Side-chain changes in a minibinder against a Flavobacterium monooxygenase

The target is antibiotic biosynthesis monooxygenase from Flavobacterium: MNVNLTAIIKSHPGKEDALKQILFELVKGSRTEEACLQYDLHQVADEPNIFIFHEIWRSAAELEAHGQTPHIVKFIKDSETILLEPVKVYITNKIA

The starting design is a 94-residue minibinder: SIEERVEIAREKAKALAENGIIPESKVPLVVFYLAMASKDEKVSKQAKDFWGPIYKFALKQLGESVEEFEKKLRKIFKENADRIKKIFPDGLFQ

Predicted starting complex, target first:
Amino acid sequence: MNVNLTAIIKSHPGKEDALKQILFELVKGSRTEEACLQYDLHQVADEPNIFIFHEIWRSAAELEAHGQTPHIVKFIKDSETILLEPVKVYITNKIA
Amino acid sequence: SIEERVEIAREKAKALAENGIIPESKVPLVVFYLAMASKDEKVSKQAKDFWGPIYKFALKQLGESVEEFEKKLRKIFKENADRIKKIFPDGLFQ
Repeated sequence: MNVNLTAIIKSHPGKEDALKQILFELVKGSRTEEACLQYDLHQVADEPNIFIFHEIWRSAAELEAHGQTPHIVKFIKDSETILLEPVKVYITNKIA
Repeated sequence: SIEERVEIAREKAKALAENGIIPESKVPLVVFYLAMASKDEKVSKQAKDFWGPIYKFALKQLGESVEEFEKKLRKIFKENADRIKKIFPDGLFQ
């Protein structure tokens, strides 16, 4: 059963370009995973320090494995001083 | 660094499984647990903030709450304390 995930990631003001480059590397790594069915990155149009992922994973077990990949661990390390707040992760059900 | 601590947690979870203390199938969940239970408050907070929702969701798919899983783990670790001390003389938790 597919898993829908939305993540909201906010940089400190003025750090949005640094975060964007970190997120581009994360996208590159995540899309190599066979279980990654969707990995779309959006930047909020009028708040450029806010980024939103819309993700679909093939299974809960494979999403769990994704969370422990080197590219995820690297993202956490590289973003440590850039993030305004912790990443907000929502696992959702598509209702429409 | 969180990267180093996650690698340590992975190695420890694998060693627990290789020694029959936890099932191989639970290794990924135990990695999350060890990272979130780190003695380093910065690492623990980062791990809880990032992996907490995924960890809770994964356990729910197995029909289990976080509280139930962690209670089982603490019991297993208590029952195997001498073996764990031999495997990890510097301690299981970092």

The site centers on the target's helical residues from Ala60 to Glu80, where nonpolar Leu63, Val73 and Ile76 lie among polar Glu64, Gln68 and Lys77. The target's strands add a hydrophobic patch of Val3, Leu5, Val89 and Ile91. Three binder helices meet this surface. All structures and binding changes here are computed predictions, not measurements.

1. What does E3K do in the binder's first helix? The mutant is predicted to bind more weakly than the starting design. Glu3 lies against target Val73 and forms a salt bridge with target Lys77. Lysine probably turns that attraction into repulsion, although the mutant cannot be placed reliably.

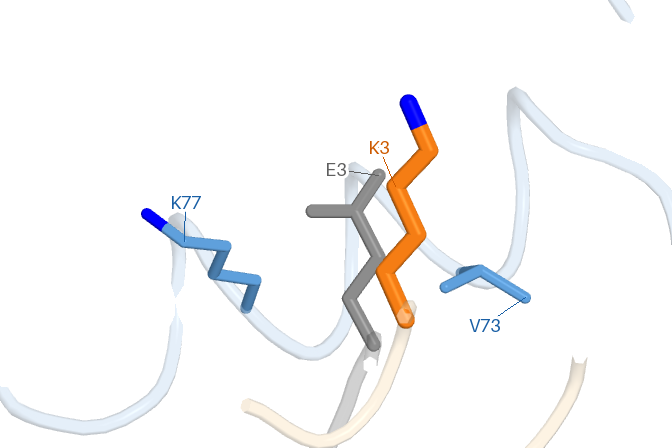
E3K is shown with the old side chain gray, the new one orange, and target Val73 and Lys77 blue. Dashes in these pictures mark polar contacts in a single prediction; only those that persist from model to model count as bonds in the text.

2. What about V31I in the second helix with Q46E in the third? Predicted binding weakens. Val31 touches target Gln68, and Gln46 touches target Glu80. The new arrangement is uncertain; neighboring negative charges may be unfavorable, but neither mutation is tested alone.

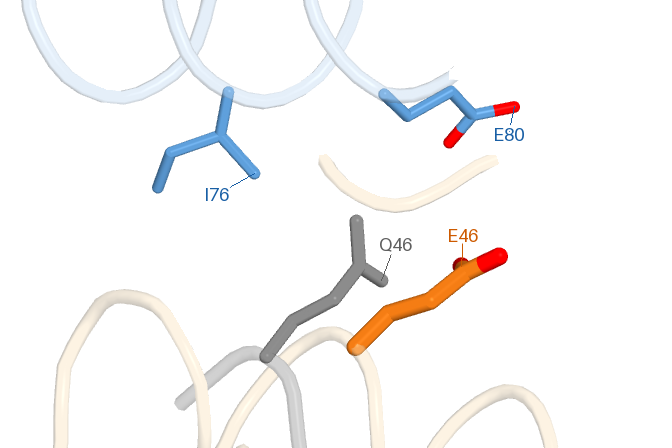
Q46E appears with target Ile76 and Glu80.

3. How does I54Y in the third helix fare? It is predicted to bind more tightly and becomes the best design so far. Ile54 only grazes target Leu63, Glu64 and Ile91, whereas Tyr54 settles against target Leu5, Leu63 and Val89. The larger ring seems to reach hydrophobic surface that isoleucine misses. Binder Trp51 also gains target Val73, and binder Phe57 gains target Leu63.

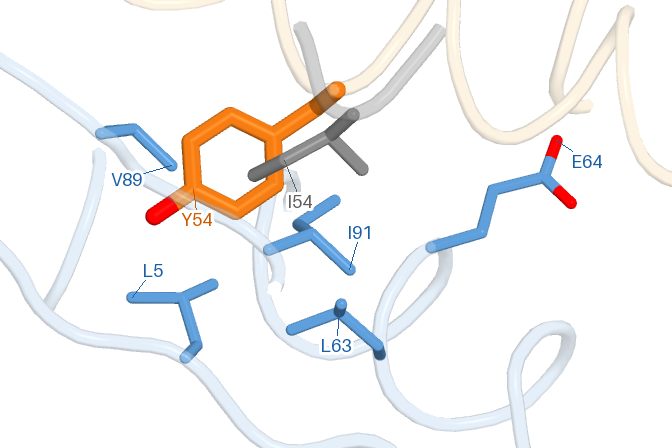
I54Y is drawn among target Leu5, Leu63, Glu64, Val89 and Ile91.

4. With Tyr54 kept, what follows from F57N, G63D and F93L? This mutant is predicted to bind far more weakly, and no dependable complex emerges. Phe57, in the third helix, covers target Val3, Ala60, Leu63 and Ile91, while the binder's loop residues Gly63 and Phe93 make no lasting contact. Losing the ring at 57 is the likeliest cause, though unproven.

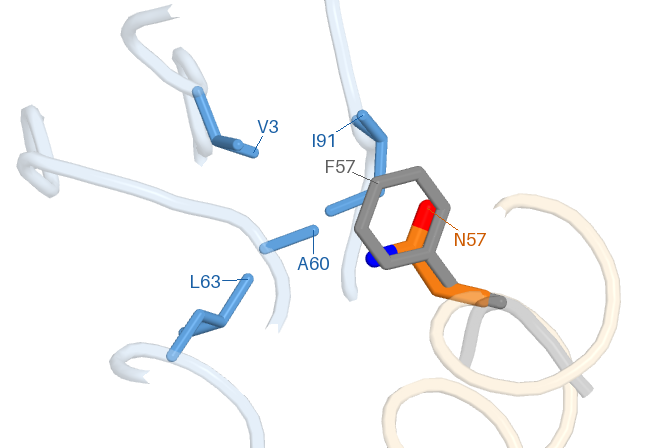
F57N is shown with target Val3, Ala60, Leu63 and Ile91.

5. What happens with P28D, V31Q and Y54F? Modelled binding is far weaker. In the second helix, Pro28 touches target Glu64 and makes a backbone hydrogen bond to target Gln68, which binder Val31 also meets. Aspartate might repel that glutamate, while Phe54 keeps the ring but lacks the hydroxyl. With the mutant's position unresolved, these effects cannot be separated.

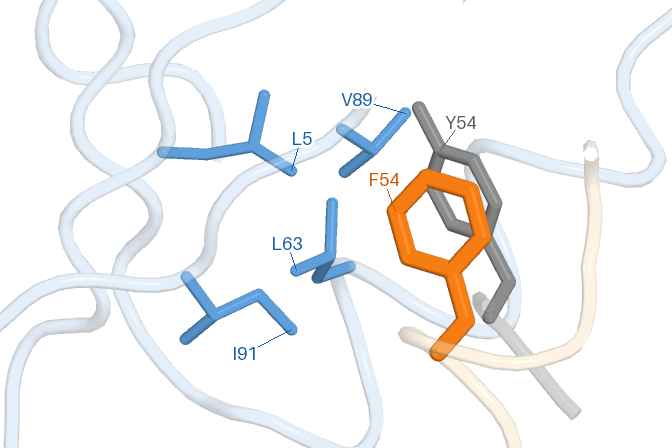
Y54F appears with target Leu5, Leu63, Val89 and Ile91.

6. How do D49N and F50N affect the third helix's binding? The mutant is expected to bind far more weakly and has no trustworthy placement. Asp49 rests on target Pro86, and Phe50 on target Ile72, Phe75, Ile76 and Val87. A small amide plausibly covers that nonpolar cluster poorly in this design.

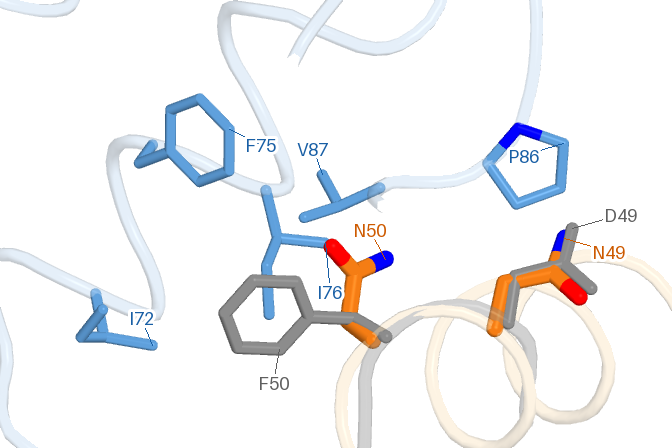
F50N and D49N are drawn with target Ile72, Phe75, Ile76, Pro86 and Val87.

7. What comes of L29I and V31I in the second helix? The pair is predicted to bind more weakly. Leu29 only brushes target Glu64; Ile29 makes a backbone hydrogen bond to it, and Ile31 still meets target Gln68. However, binder Lys42 loses its salt bridge to target Glu80, and binder Trp51 leaves target Val73. These losses may outweigh the local gain.

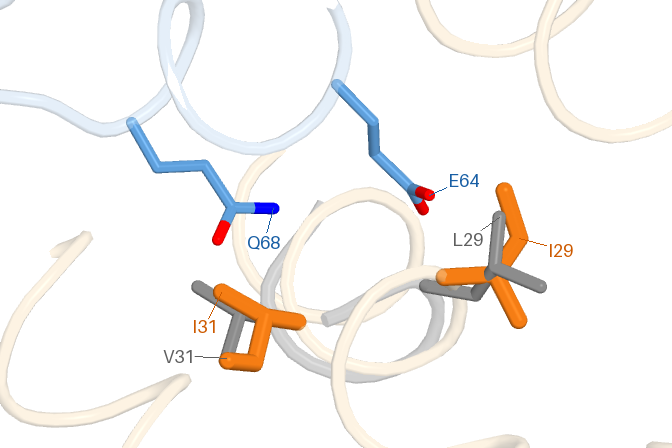
V31I and L29I appear with target Glu64 and Gln68.

8. What does F50N do alone? Predicted binding is far weaker, with no reliable bound structure. The mutation is therefore costly without D49N, presumably because the ring's contacts with the target cluster around Phe75 matter while the neighboring binder side chains stay as they are.

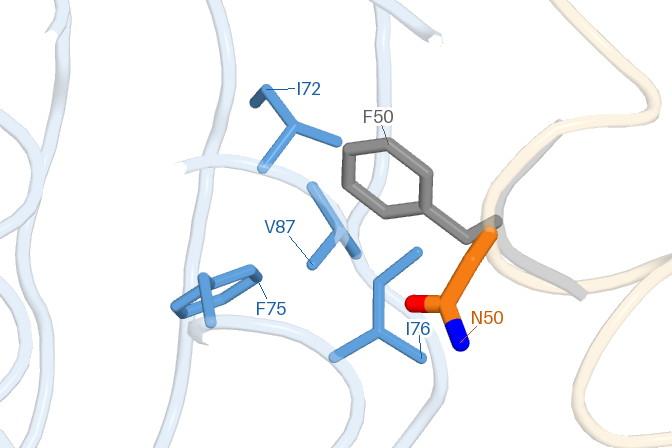
F50N is overlaid on the earlier design's pose, with target Ile72, Phe75, Ile76 and Val87.

9. How does F57Y compare? It is predicted to bind about as tightly, so Phe57 stays. Either ring covers target Val3, Ala60, Leu63 and Ile91, suggesting that the aromatic surface does the work and the hydroxyl adds little.

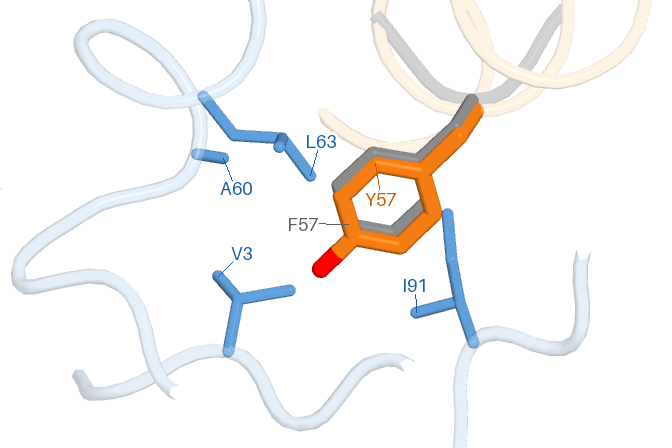
F57Y is drawn among target Val3, Ala60, Leu63 and Ile91.

10. What if E3K accompanies Q46M? The mutant is predicted to bind far more weakly, and its geometry is uncertain. Glu3's salt bridge to target Lys77 is again removed. Gln46 only skims target Ile76, Lys77 and Glu80 in the best design so far, so the contacts say little about methionine's share.

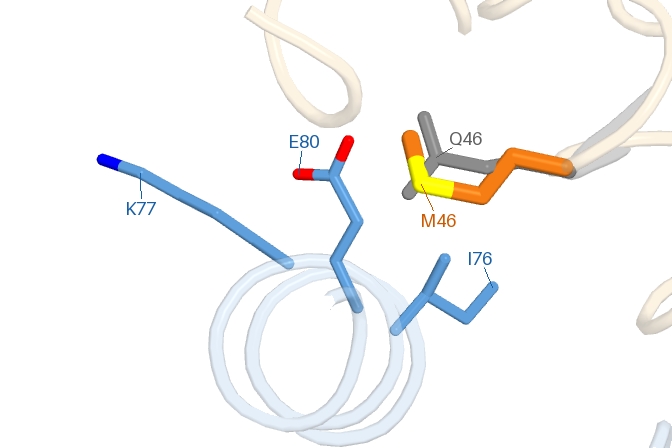
Q46M appears with target Ile76, Lys77 and Glu80.

11. What results from F50N with W51M? This mutant is predicted to bind more tightly, and both mutations are carried forward. Phe50 covers the target's nonpolar cluster, while Trp51 touches target Gly67, Val73 and Ile76 and hydrogen-bonds to the Gly67 backbone. Their replacements both rest on target Ile76. Binder Ile2, Phe32 and Tyr54 gain target Val73, Gly67 and His66 respectively, though Tyr54 loses target Leu5 and Val89. Comparison with mutant 8 shows that Met51 changes how Asn50 fares. Perhaps removing both bulky rings lets the helices resettle; the contacts alone do not explain the gain.

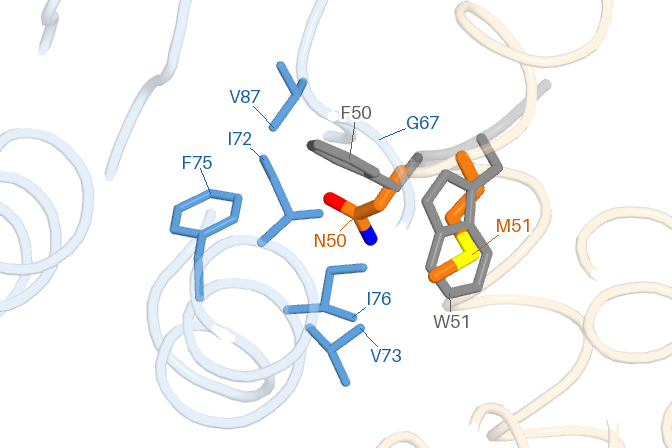
W51M and F50N are shown with target Gly67, Ile72, Val73, Phe75, Ile76 and Val87.

12. How do P28V and F32L fare on this background? Computed binding is weaker. Val28 touches target Glu64 and Ala65 but lacks proline's backbone hydrogen bond to target Gln68. Leu32 keeps Gln68 while giving up phenylalanine's contacts with target Glu64 and Gly67. New hydrogen bonds from binder Arg10 and the binder Leu29 backbone apparently do not compensate.

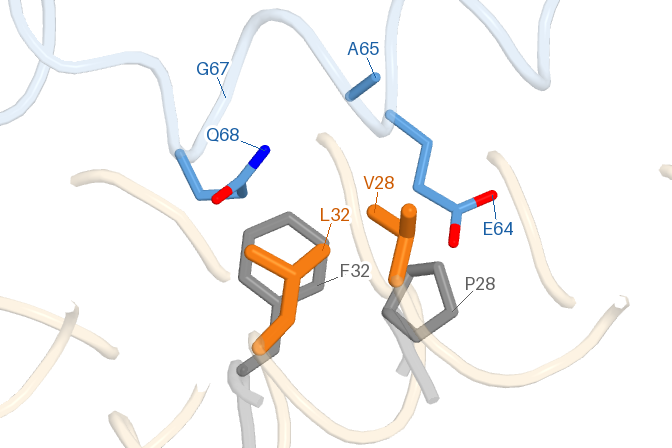
F32L and P28V appear with target Glu64, Ala65, Gly67 and Gln68.

13. What is the effect of I2Q with M51L? The mutant is expected to bind far more weakly and cannot be positioned with confidence. Ile2, in the first helix, lies on target Val73, Ile76 and Lys77, and Met51 shares Ile76. Glutamine's polarity or leucine's branching could spoil that fit.

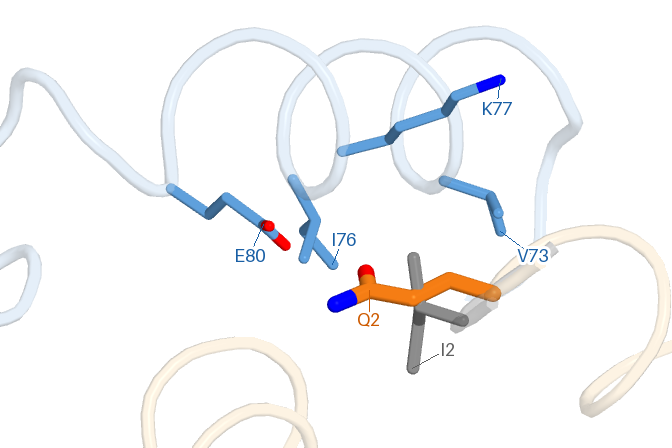
I2Q is drawn with target Val73, Ile76, Lys77 and Glu80.

14. And I2M with Q61I? Predicted binding is far weaker, with no clear bound arrangement. Methionine keeps position 2 nonpolar, so isoleucine's shape may matter near target Val73. Yet Gln61, in the third helix, touches target Ala60, and its replacement could equally be responsible.

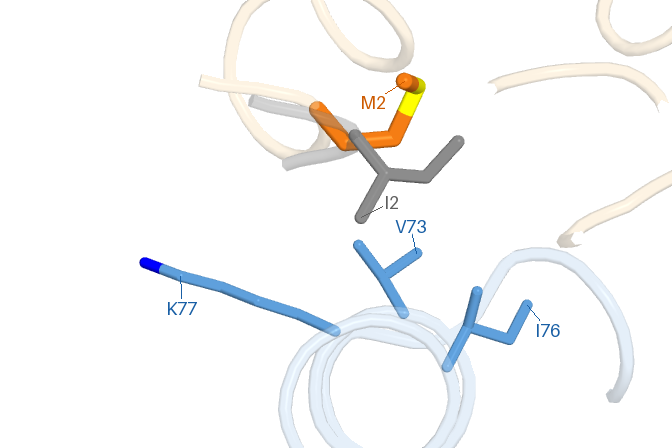
I2M appears with target Val73, Ile76 and Lys77.

15. What does P53A do in the third helix? It is predicted to bind far more weakly. Pro53 rests on target Val89, and the mutant has no dependable placement. Alanine usually suits helices better, so proline may supply a particular contact shape or a useful bend.

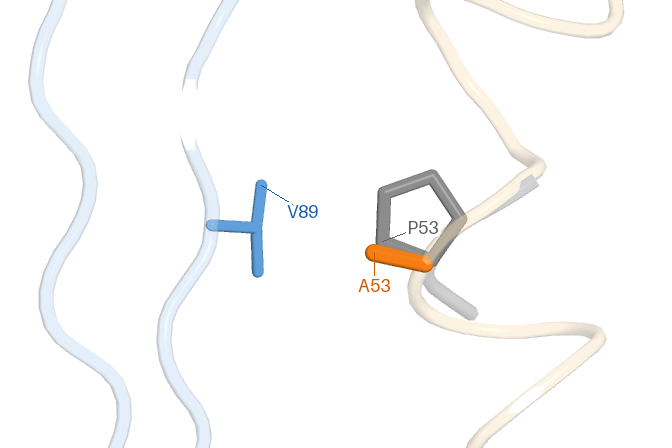
P53A is overlaid on the earlier design's pose, with target Val89.

16. What follows from F32T in the second helix? Modelled binding tightens, making this the best design so far. Phe32 lies against target Glu64, Gly67 and Gln68, whereas Thr32 hydrogen-bonds to Glu64 and Gln68. A hydroxyl probably suits these polar partners better. Binder Gln46 gains a hydrogen bond to target Glu80, and binder Leu29 and Tyr54 regain target Glu64 and Leu5 respectively, while binder Pro28, Lys42 and Met51 lose some packing.

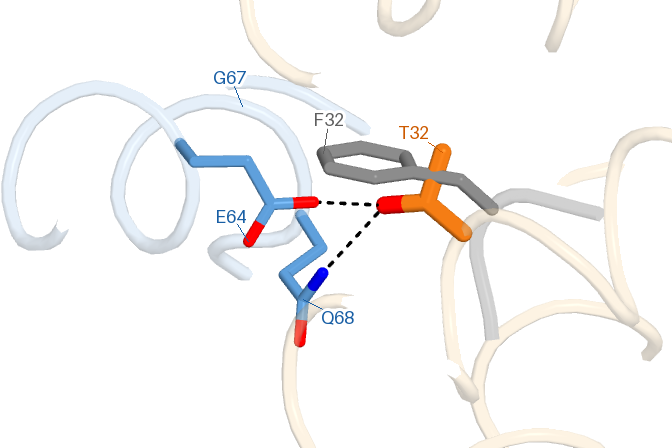
F32T is shown with target Glu64, Gly67 and Gln68.

17. How do the binder mutations V31I, Y55F and E64M fare together? The mutant is predicted to bind more tightly, and all three are kept. Ile31 meets target Gln68 as valine does. In the third helix, Phe55 presses against target Glu64, which Tyr55 hardly reaches. The binder's own position 64, in a loop, has no steady contact before or after. Closer packing at 55 may help, but no mutation is isolated.

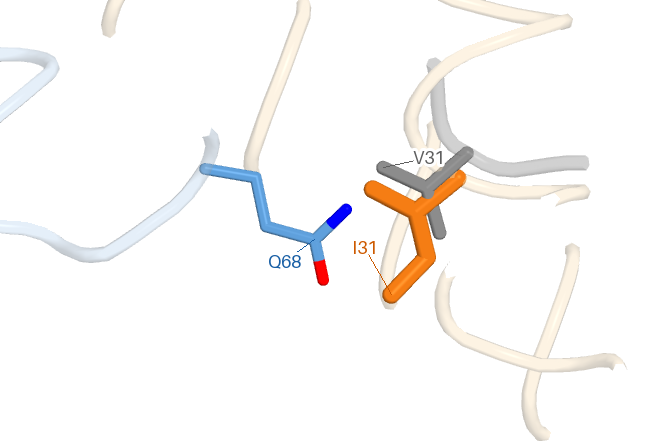
V31I appears with target Gln68.

18. What does M51P do? Predicted binding is far weaker, and the complex is unresolved. Met51 now only grazes target Gly67, Gln68, Val73 and Ile76, so lost packing seems insufficient as a cause. Proline lacks a backbone hydrogen-bond donor and probably distorts the third helix here.

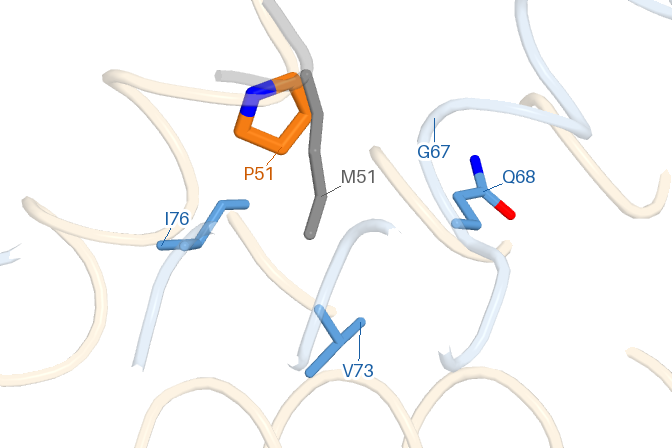
M51P is drawn with target Gly67, Gln68, Val73 and Ile76.

The overall best is mutant 17, predicted to bind far more tightly than the start. It carries V31I, F32T, F50N, W51M, I54Y, Y55F and E64M: SIEERVEIAREKAKALAENGIIPESKVPLVITYLAMASKDEKVSKQAKDNMGPYFKFALKQLGMSVEEFEKKLRKIFKENADRIKKIFPDGLFQ

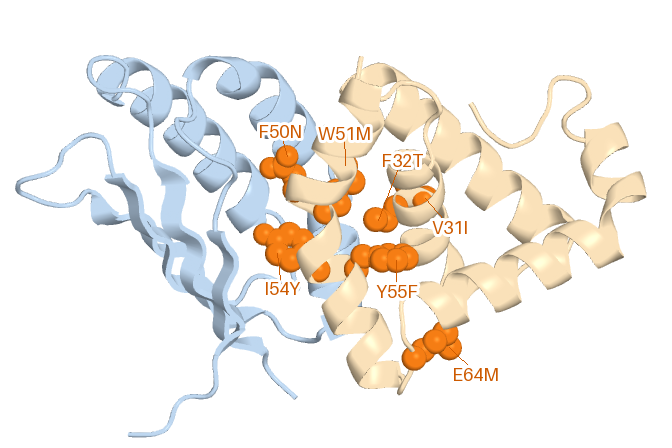
The whole final complex shows the target pale blue, the binder pale orange, and side chains that differ from the start as orange spheres.

Over the target's hydrophobic strands, the predictions favor aromatic binder residues: tyrosine at 54 and phenylalanine or tyrosine at 57, with Pro53 alongside. Facing target Glu64 and Gln68, they favor a small hydrogen-bonding threonine at binder position 32, accompanied by Pro28, Leu29, Ile31 and Phe55, whose separate contributions are less certain. Near target Val73 and Lys77, they favor keeping acidic Glu3 and probably nonpolar Ile2 on the binder.

The predictions disfavor lysine at binder position 3, proline at 51, alanine at 53 and, less certainly, a small polar residue at 57. Binder positions 50 and 51 are best chosen together, since asparagine at 50 is favored beside methionine but strongly disfavored beside tryptophan.